The starting design was a 90-residue minibinder directed at an acyl carrier protein from the Bacteroidota/Chlorobiota group. It rested on the target through two helices and the loop between them.

Target sequence: MEKELFEQLEDILELDPGTVTLTDTFRDYDNWDSMANLSVIAMLDDSFGVHIASQDFKNLITVGDLAEEVKKRMA

Starting design: MRFSSSEEEELDRLMEEKARRHRKAFEIIMSRPKLSKKTRRELLKELIEGAKGMINFLERLEREGKVSEKLGKIKEDFKRILREAKRKYQ

Folding the sequences together gives this model.
């Protein structure tokens, strides 16, 4: 699950493979903007069946926070 | 008001990249097969508002005299994205 999540984030944000780590603050990535946020929400729904609304994203800070939230909603 | 050619090039690159990313998000929203209709509609609404904001920003730059051939083309790209997204939103 984390490997696929990282790969999808790297694709959306156009980062080199292996760039994403759990401790990264995802809003600090150079390519993060409101469109990246929409793309991630779409990806989570499509690839993991998880819906996280834009306003709920405000509570998530690190990639690790996001990964934990996805795991919770899948379980 | 004029700005230097290096400032113009930097603004052109920034705005060109924002248009590309806007288009990428639209394509992602529309192409994913398992995305729910409700979520797609919500995301399209957000994308439409973003495109409107970018068009307004570019029009403000034009009023300030910060124009370039590329910025004009980029504004048309956002207008195209806006029209396509509105069509799909309905």

On the binder's first helix, R20, R21 and K24 formed salt bridges with target E14 and D33, while H22, A25 and I28 lay against target M35 and S39. The loop met target D45 and D46, and L43 on the second helix touched target L38, I41 and A42. All structures and outcomes described here were computed, and none was checked by experiment.

## Variant 1

K34->N/S36->R strengthened the modelled interaction, and this variant became the template, the design on which further mutations were made. In the loop, N34 kept the lysine's contacts with target D46. Serine 36 had only hydrogen-bonded to target D45, whereas arginine formed a salt bridge with it and reached the backbone of target G49. Charge pairing plausibly helped, although neither mutation was tested alone.

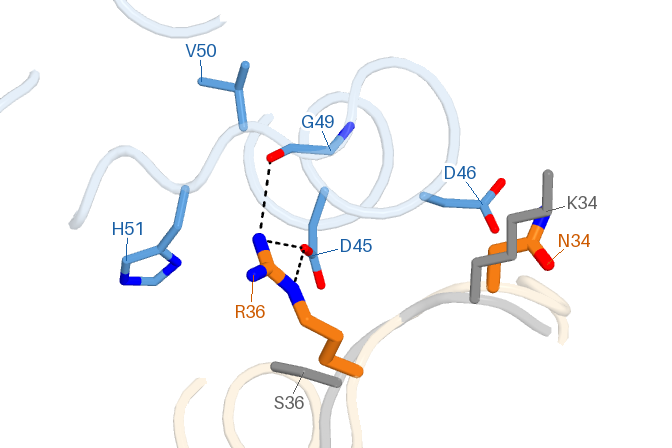
K34->N/S36->R near target D45, D46 and G49, with old side chains in gray, new ones in orange and target residues in blue. Here and below, any dashes link polar atoms that lie close in one sampled model; a bond that most other predictions lack is treated as absent in the text.

## Variant 2

L35->I left predicted binding essentially unchanged and was not adopted. The loop isoleucine still touched target A42 and traded packing on target D45 for D46, suggesting that either hydrophobic isomer could serve.

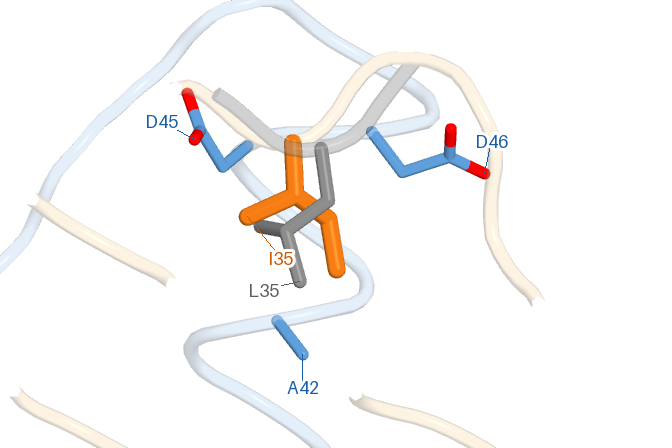
L35->I beside target A42, D45 and D46.

## Variant 3

With T39->G, the design was predicted to bind far more weakly. The second helix lost its contact with target D45 at this position, and binder L35 and R36 lost contacts too. Glycine leaves a gap and favors helices poorly, so it may have loosened the adjoining loop.

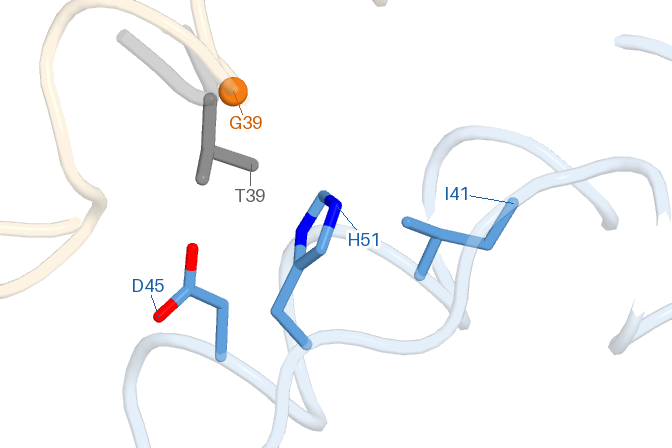
T39->G near target I41, D45 and H51.

## Variant 4

L43->H made binding much less likely, by the model. Leucine had occupied the nonpolar patch of target L38, I41 and A42, which a polar ring probably suited poorly. The variant could not be placed reliably on the target.

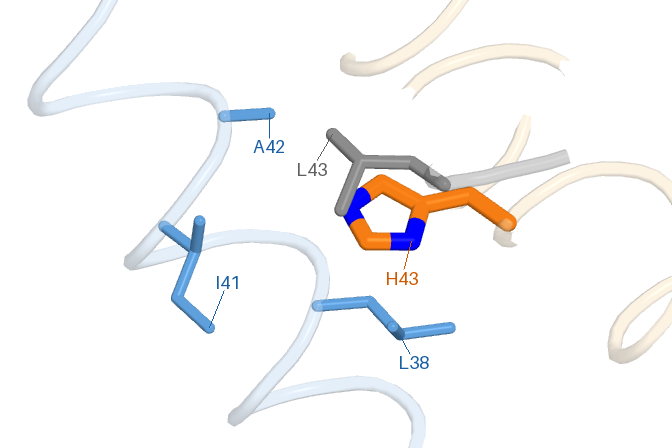
L43->H facing target L38, I41 and A42.

## Variant 5

The modelled interaction became much weaker with R21->W/T39->S/L43->N, and no dependable pose emerged. The mutations replaced a hydrogen-bonding partner of target N31, trimmed the side chain against target D45 and again made position 43 polar. The last was a likely contributor, but the effects could not be separated.

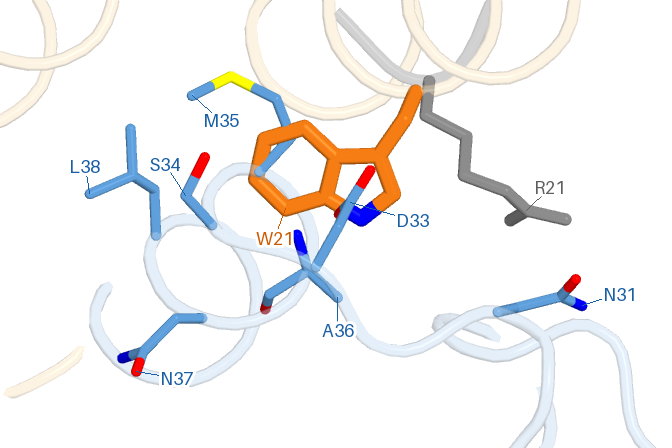
R21->W near target N31, D33 and M35, with the variant laid onto the earlier design's pose.

## Variant 6

L35->I/T39->V/A51->T was predicted to bind more tightly and became the template. Valine, shaped like threonine but without its hydroxyl, lay against target H51 as well as D45. Binder I35 touched target A42, D45 and D46, while binder T51, like the alanine before it, made no lasting contact. Since L35->I alone had been neutral, the valine's added packing was a plausible but unproven source of the gain.

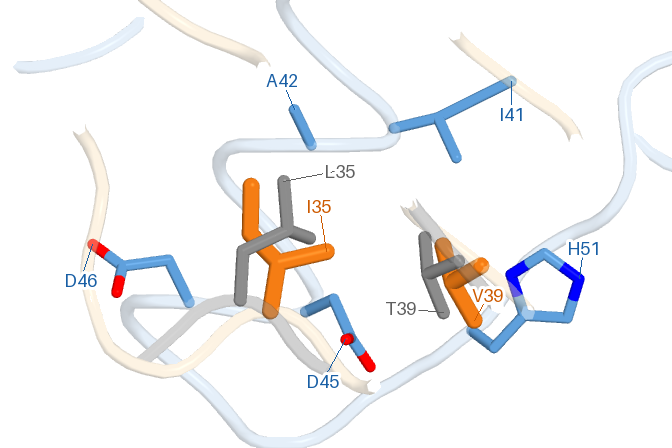
L35->I/T39->V against target A42, D45, D46 and H51.

## Variant 7

M1->S made the design more likely to bind, by the model, and was carried forward. Neither residue at the binder's N-terminus held a contact with the target, so the interface offered no explanation.

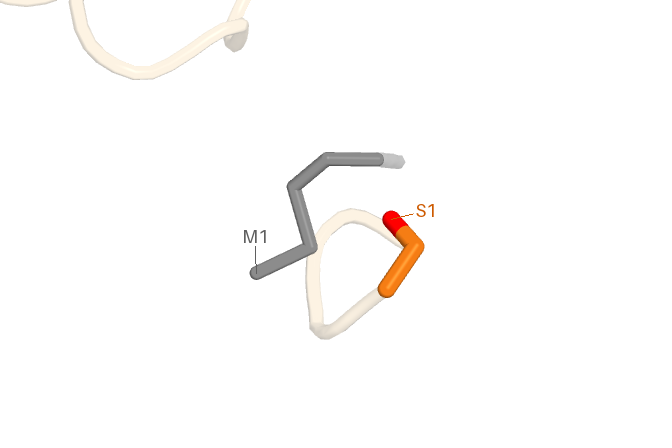
M1->S, with the old binder laid onto the new pose and no target residue close enough to be drawn.

## Variant 8

Predicted binding fell steeply with A25->L/L43->H/G50->H, leaving the pose uncertain. Binder A25 had touched target M35, and binder G50 had no regular partner. Histidine at 43, already damaging alone, could have sufficed, so little was learned about the other two mutations.

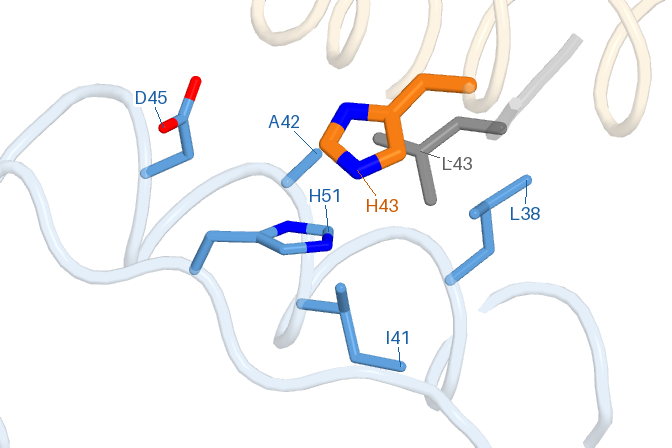
L43->H near target L38, I41, A42 and D45.

## Variant 9

E17->S weakened the modelled interaction. It removed a negative charge close to target E14, which might have been expected to help, but serine found no partner. Along the same helix, K18 lost its salt bridge to target D33, and K24 exchanged hydrogen bonds to the backbone of target D11 and I12 for a salt bridge with D11. Serine's lower helix propensity may have contributed.

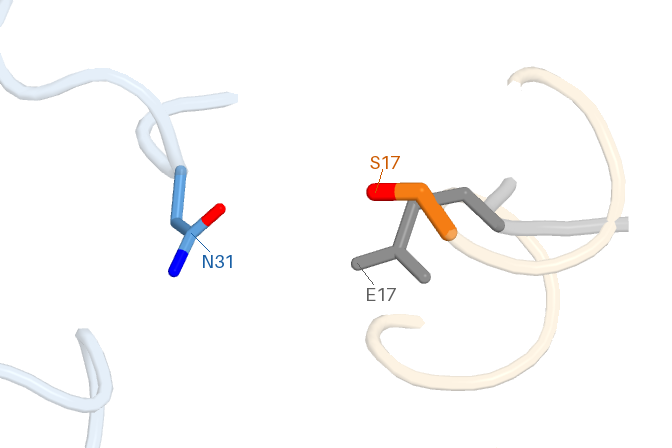
E17->S near target N31.

## Variant 10

L43->H, now made alone on the updated template, was again predicted to bind far more weakly. Histidine touched target L38 and A42 and hydrogen-bonded to target D45, but lost target I41, and binder K24 gave up its bonds to the target backbone. The new polar contact apparently did not compensate for leucine's hydrophobic fit.

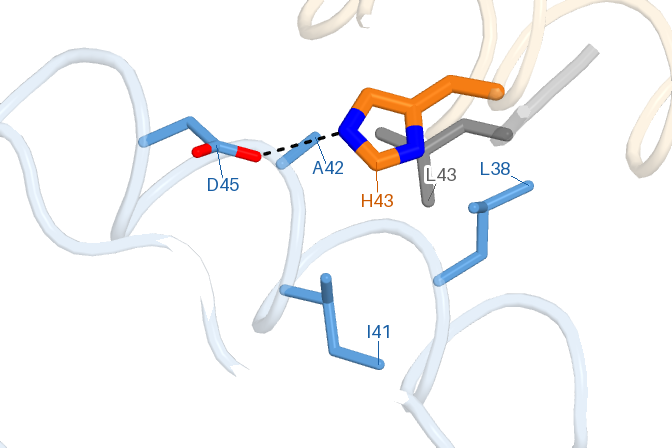
L43->H among target L38, I41, A42 and D45.

## Variant 11

The modelled interaction grew stronger with E17->M/R21->N/A25->L, giving a new template. All three lay on the first helix. Methionine removed the like charge near target E14 and rested on target N31. Asparagine replaced arginine's salt bridge to target D33 with a hydrogen bond and also bonded to the backbone of target N31. Leucine reached target L38 and S39, where alanine had touched M35. Each change was chemically reasonable, but none was isolated.

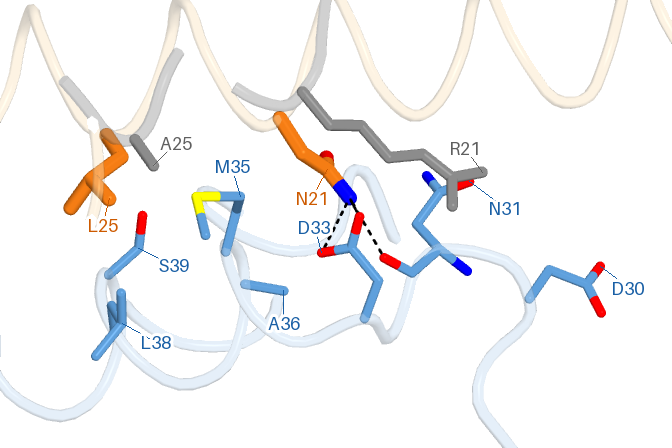
R21->N/A25->L near target N31, D33, M35, L38 and S39.

## Variant 12

K24->Q/P33->T/E46->D was much less likely to bind, by the model, and had no trustworthy pose. Binder K24 had engaged target D11 and I12, binder P33 had grazed target D46, and binder E46 had rested on target L38. Lost charge, a more flexible loop or shorter reach could each have been responsible.

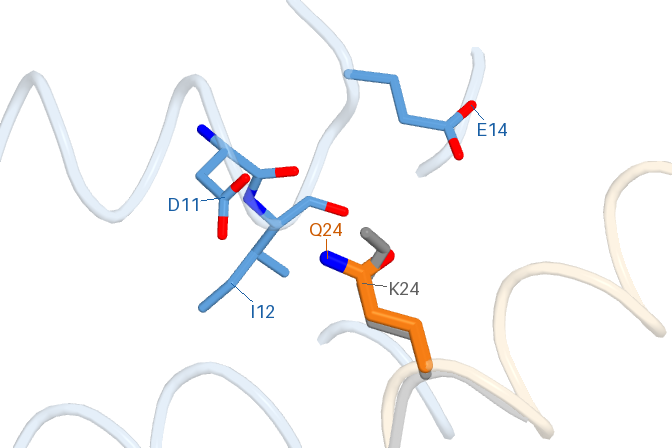
K24->Q near target D11, I12 and E14, with the variant laid onto the earlier design's pose.

## Variant 13

K18->L/I28->A was predicted to bind more weakly. Leucine still touched target D33 but could not form lysine's salt bridge, and alanine no longer reached target S39. The first helix thus lost both a charge pair and a packing contact, either of which may have mattered.

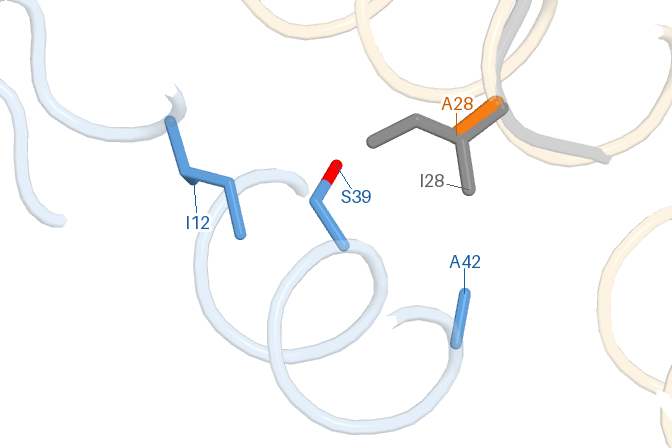
I28->A near target I12, S39 and A42.

## Variant 14

A large drop in predicted binding followed N21->R/I35->Y/E46->M, and the model could not settle the pose. The replaced residues had contacted target N31 and D33, D46, and L38, respectively. Earlier templates had accommodated arginine at 21, so the bulky tyrosine in the loop was one suspect, though the cause remained unresolved.

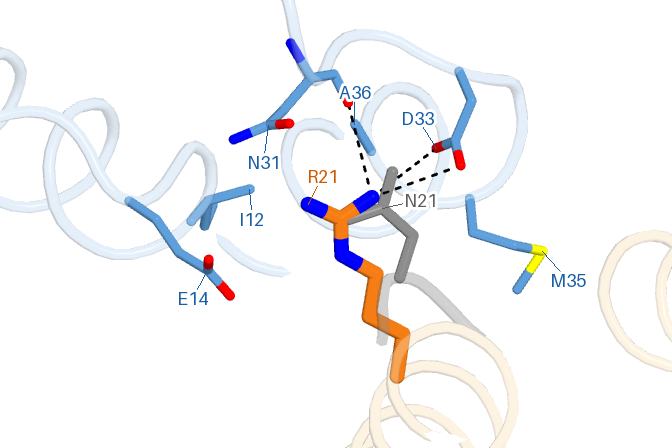
N21->R near target E14, N31, D33 and M35.

## Variant 15

R20->L/R32->H greatly weakened the modelled interaction. The new residues still touched target E14 and D46, respectively, but both salt bridges disappeared, along with the hydrogen bond from binder R32 to target Q8. Contact alone seemed a poor substitute for positive charge on this acidic surface.

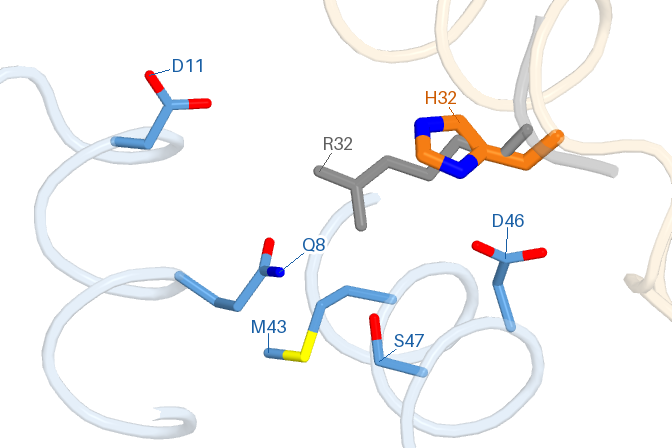
R32->H near target Q8, M43 and D46.

## Variant 16

By the model, R20->M/R36->E/E46->F was less likely to bind. Methionine touched target E14 without pairing with its charge, and phenylalanine retained the contact with target L38. Binder E36 gained a hydrogen bond to target H51 but put a negative charge beside target D45. The two lost salt bridges were again a likely cost.

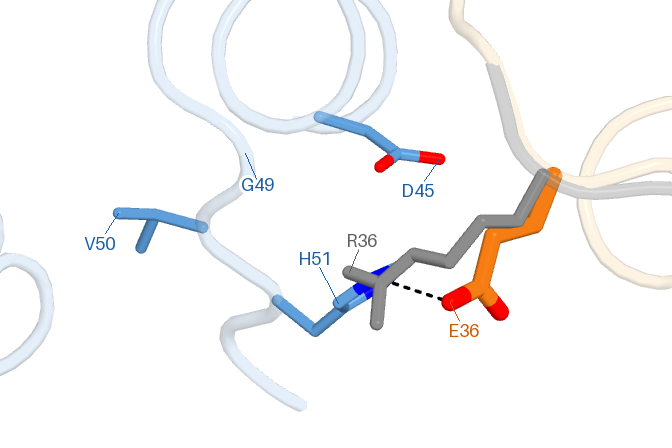
R36->E near target D45, G49 and H51.

## Variant 17

Predicted binding declined with M17->G/I28->L/N34->A. Binder L28 and A34 preserved the contacts with target S39 and D46, whereas glycine only brushed target N31. Together with E17->S, this hinted that position 17 preferred a longer, helix-favoring residue, although the glycine was not tested alone.

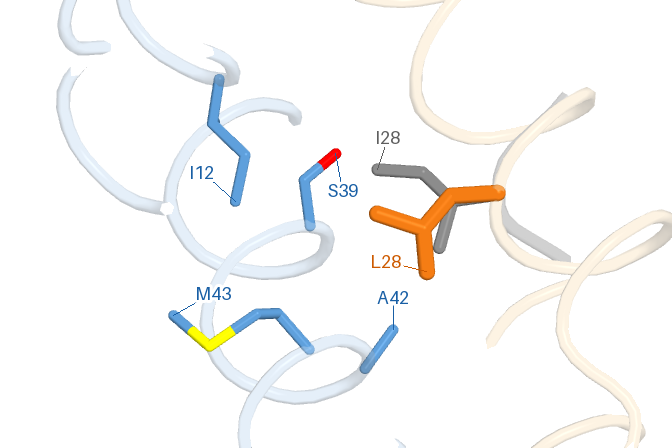
I28->L near target I12, S39, A42 and M43.

## Variant 18

S5->M made no appreciable difference to the modelled interaction and was not retained. The position, early in the first helix, held no lasting target contact with either side chain.

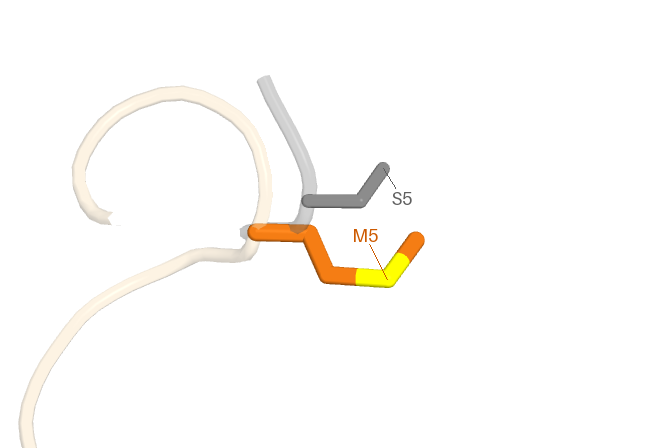
S5->M, with no target residue close enough to be drawn.

## The resulting design

Variant 11 was the best design overall, carrying M1->S/E17->M/R21->N/A25->L/K34->N/L35->I/S36->R/T39->V/A51->T. It was predicted to bind far more tightly than the starting design, with a confidently modelled interface.

Final design: SRFSSSEEEELDRLMEMKARNHRKLFEIIMSRPNIRKKVRRELLKELIEGTKGMINFLERLEREGKVSEKLGKIKEDFKRILREAKRKYQ

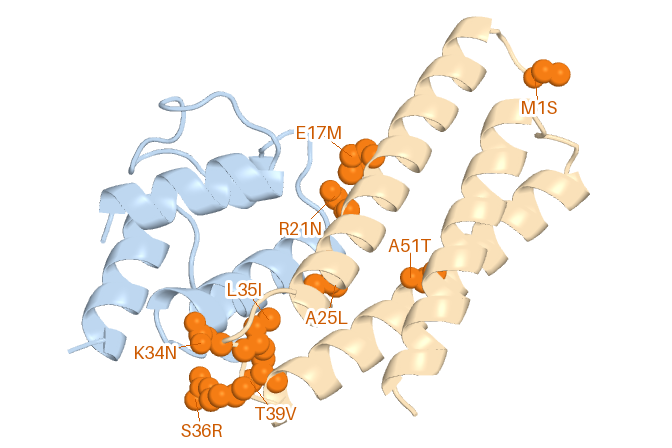
The final complex, with the target in pale blue, the binder in pale orange and side chains that differ from the start as orange spheres.

The predictions favored a hydrophobic contact surrounded by partners for the target's acidic residues. The clearest single-position evidence supported binder L43 on target L38 and A42, and a side chain at binder position 39, threonine or valine, against target D45. Binder L25 and I28 extended the packing over target L38 and S39, and either leucine or isoleucine served at binder position 35.

Around this center, mostly on evidence from combined mutations, the model favored positive charge at binder positions 18, 20, 32 and 36, facing target D33, E14, D46 and D45, respectively. The best design also used K24 to bond to the backbone of target D11, N21 to bond to target N31 and D33, and M17 to cover target N31. The changes to avoid, by these predictions, were a polar residue at binder position 43, glycine at 39, very small residues at 17, and neutralizing or reversing the charges that faced the target's acids.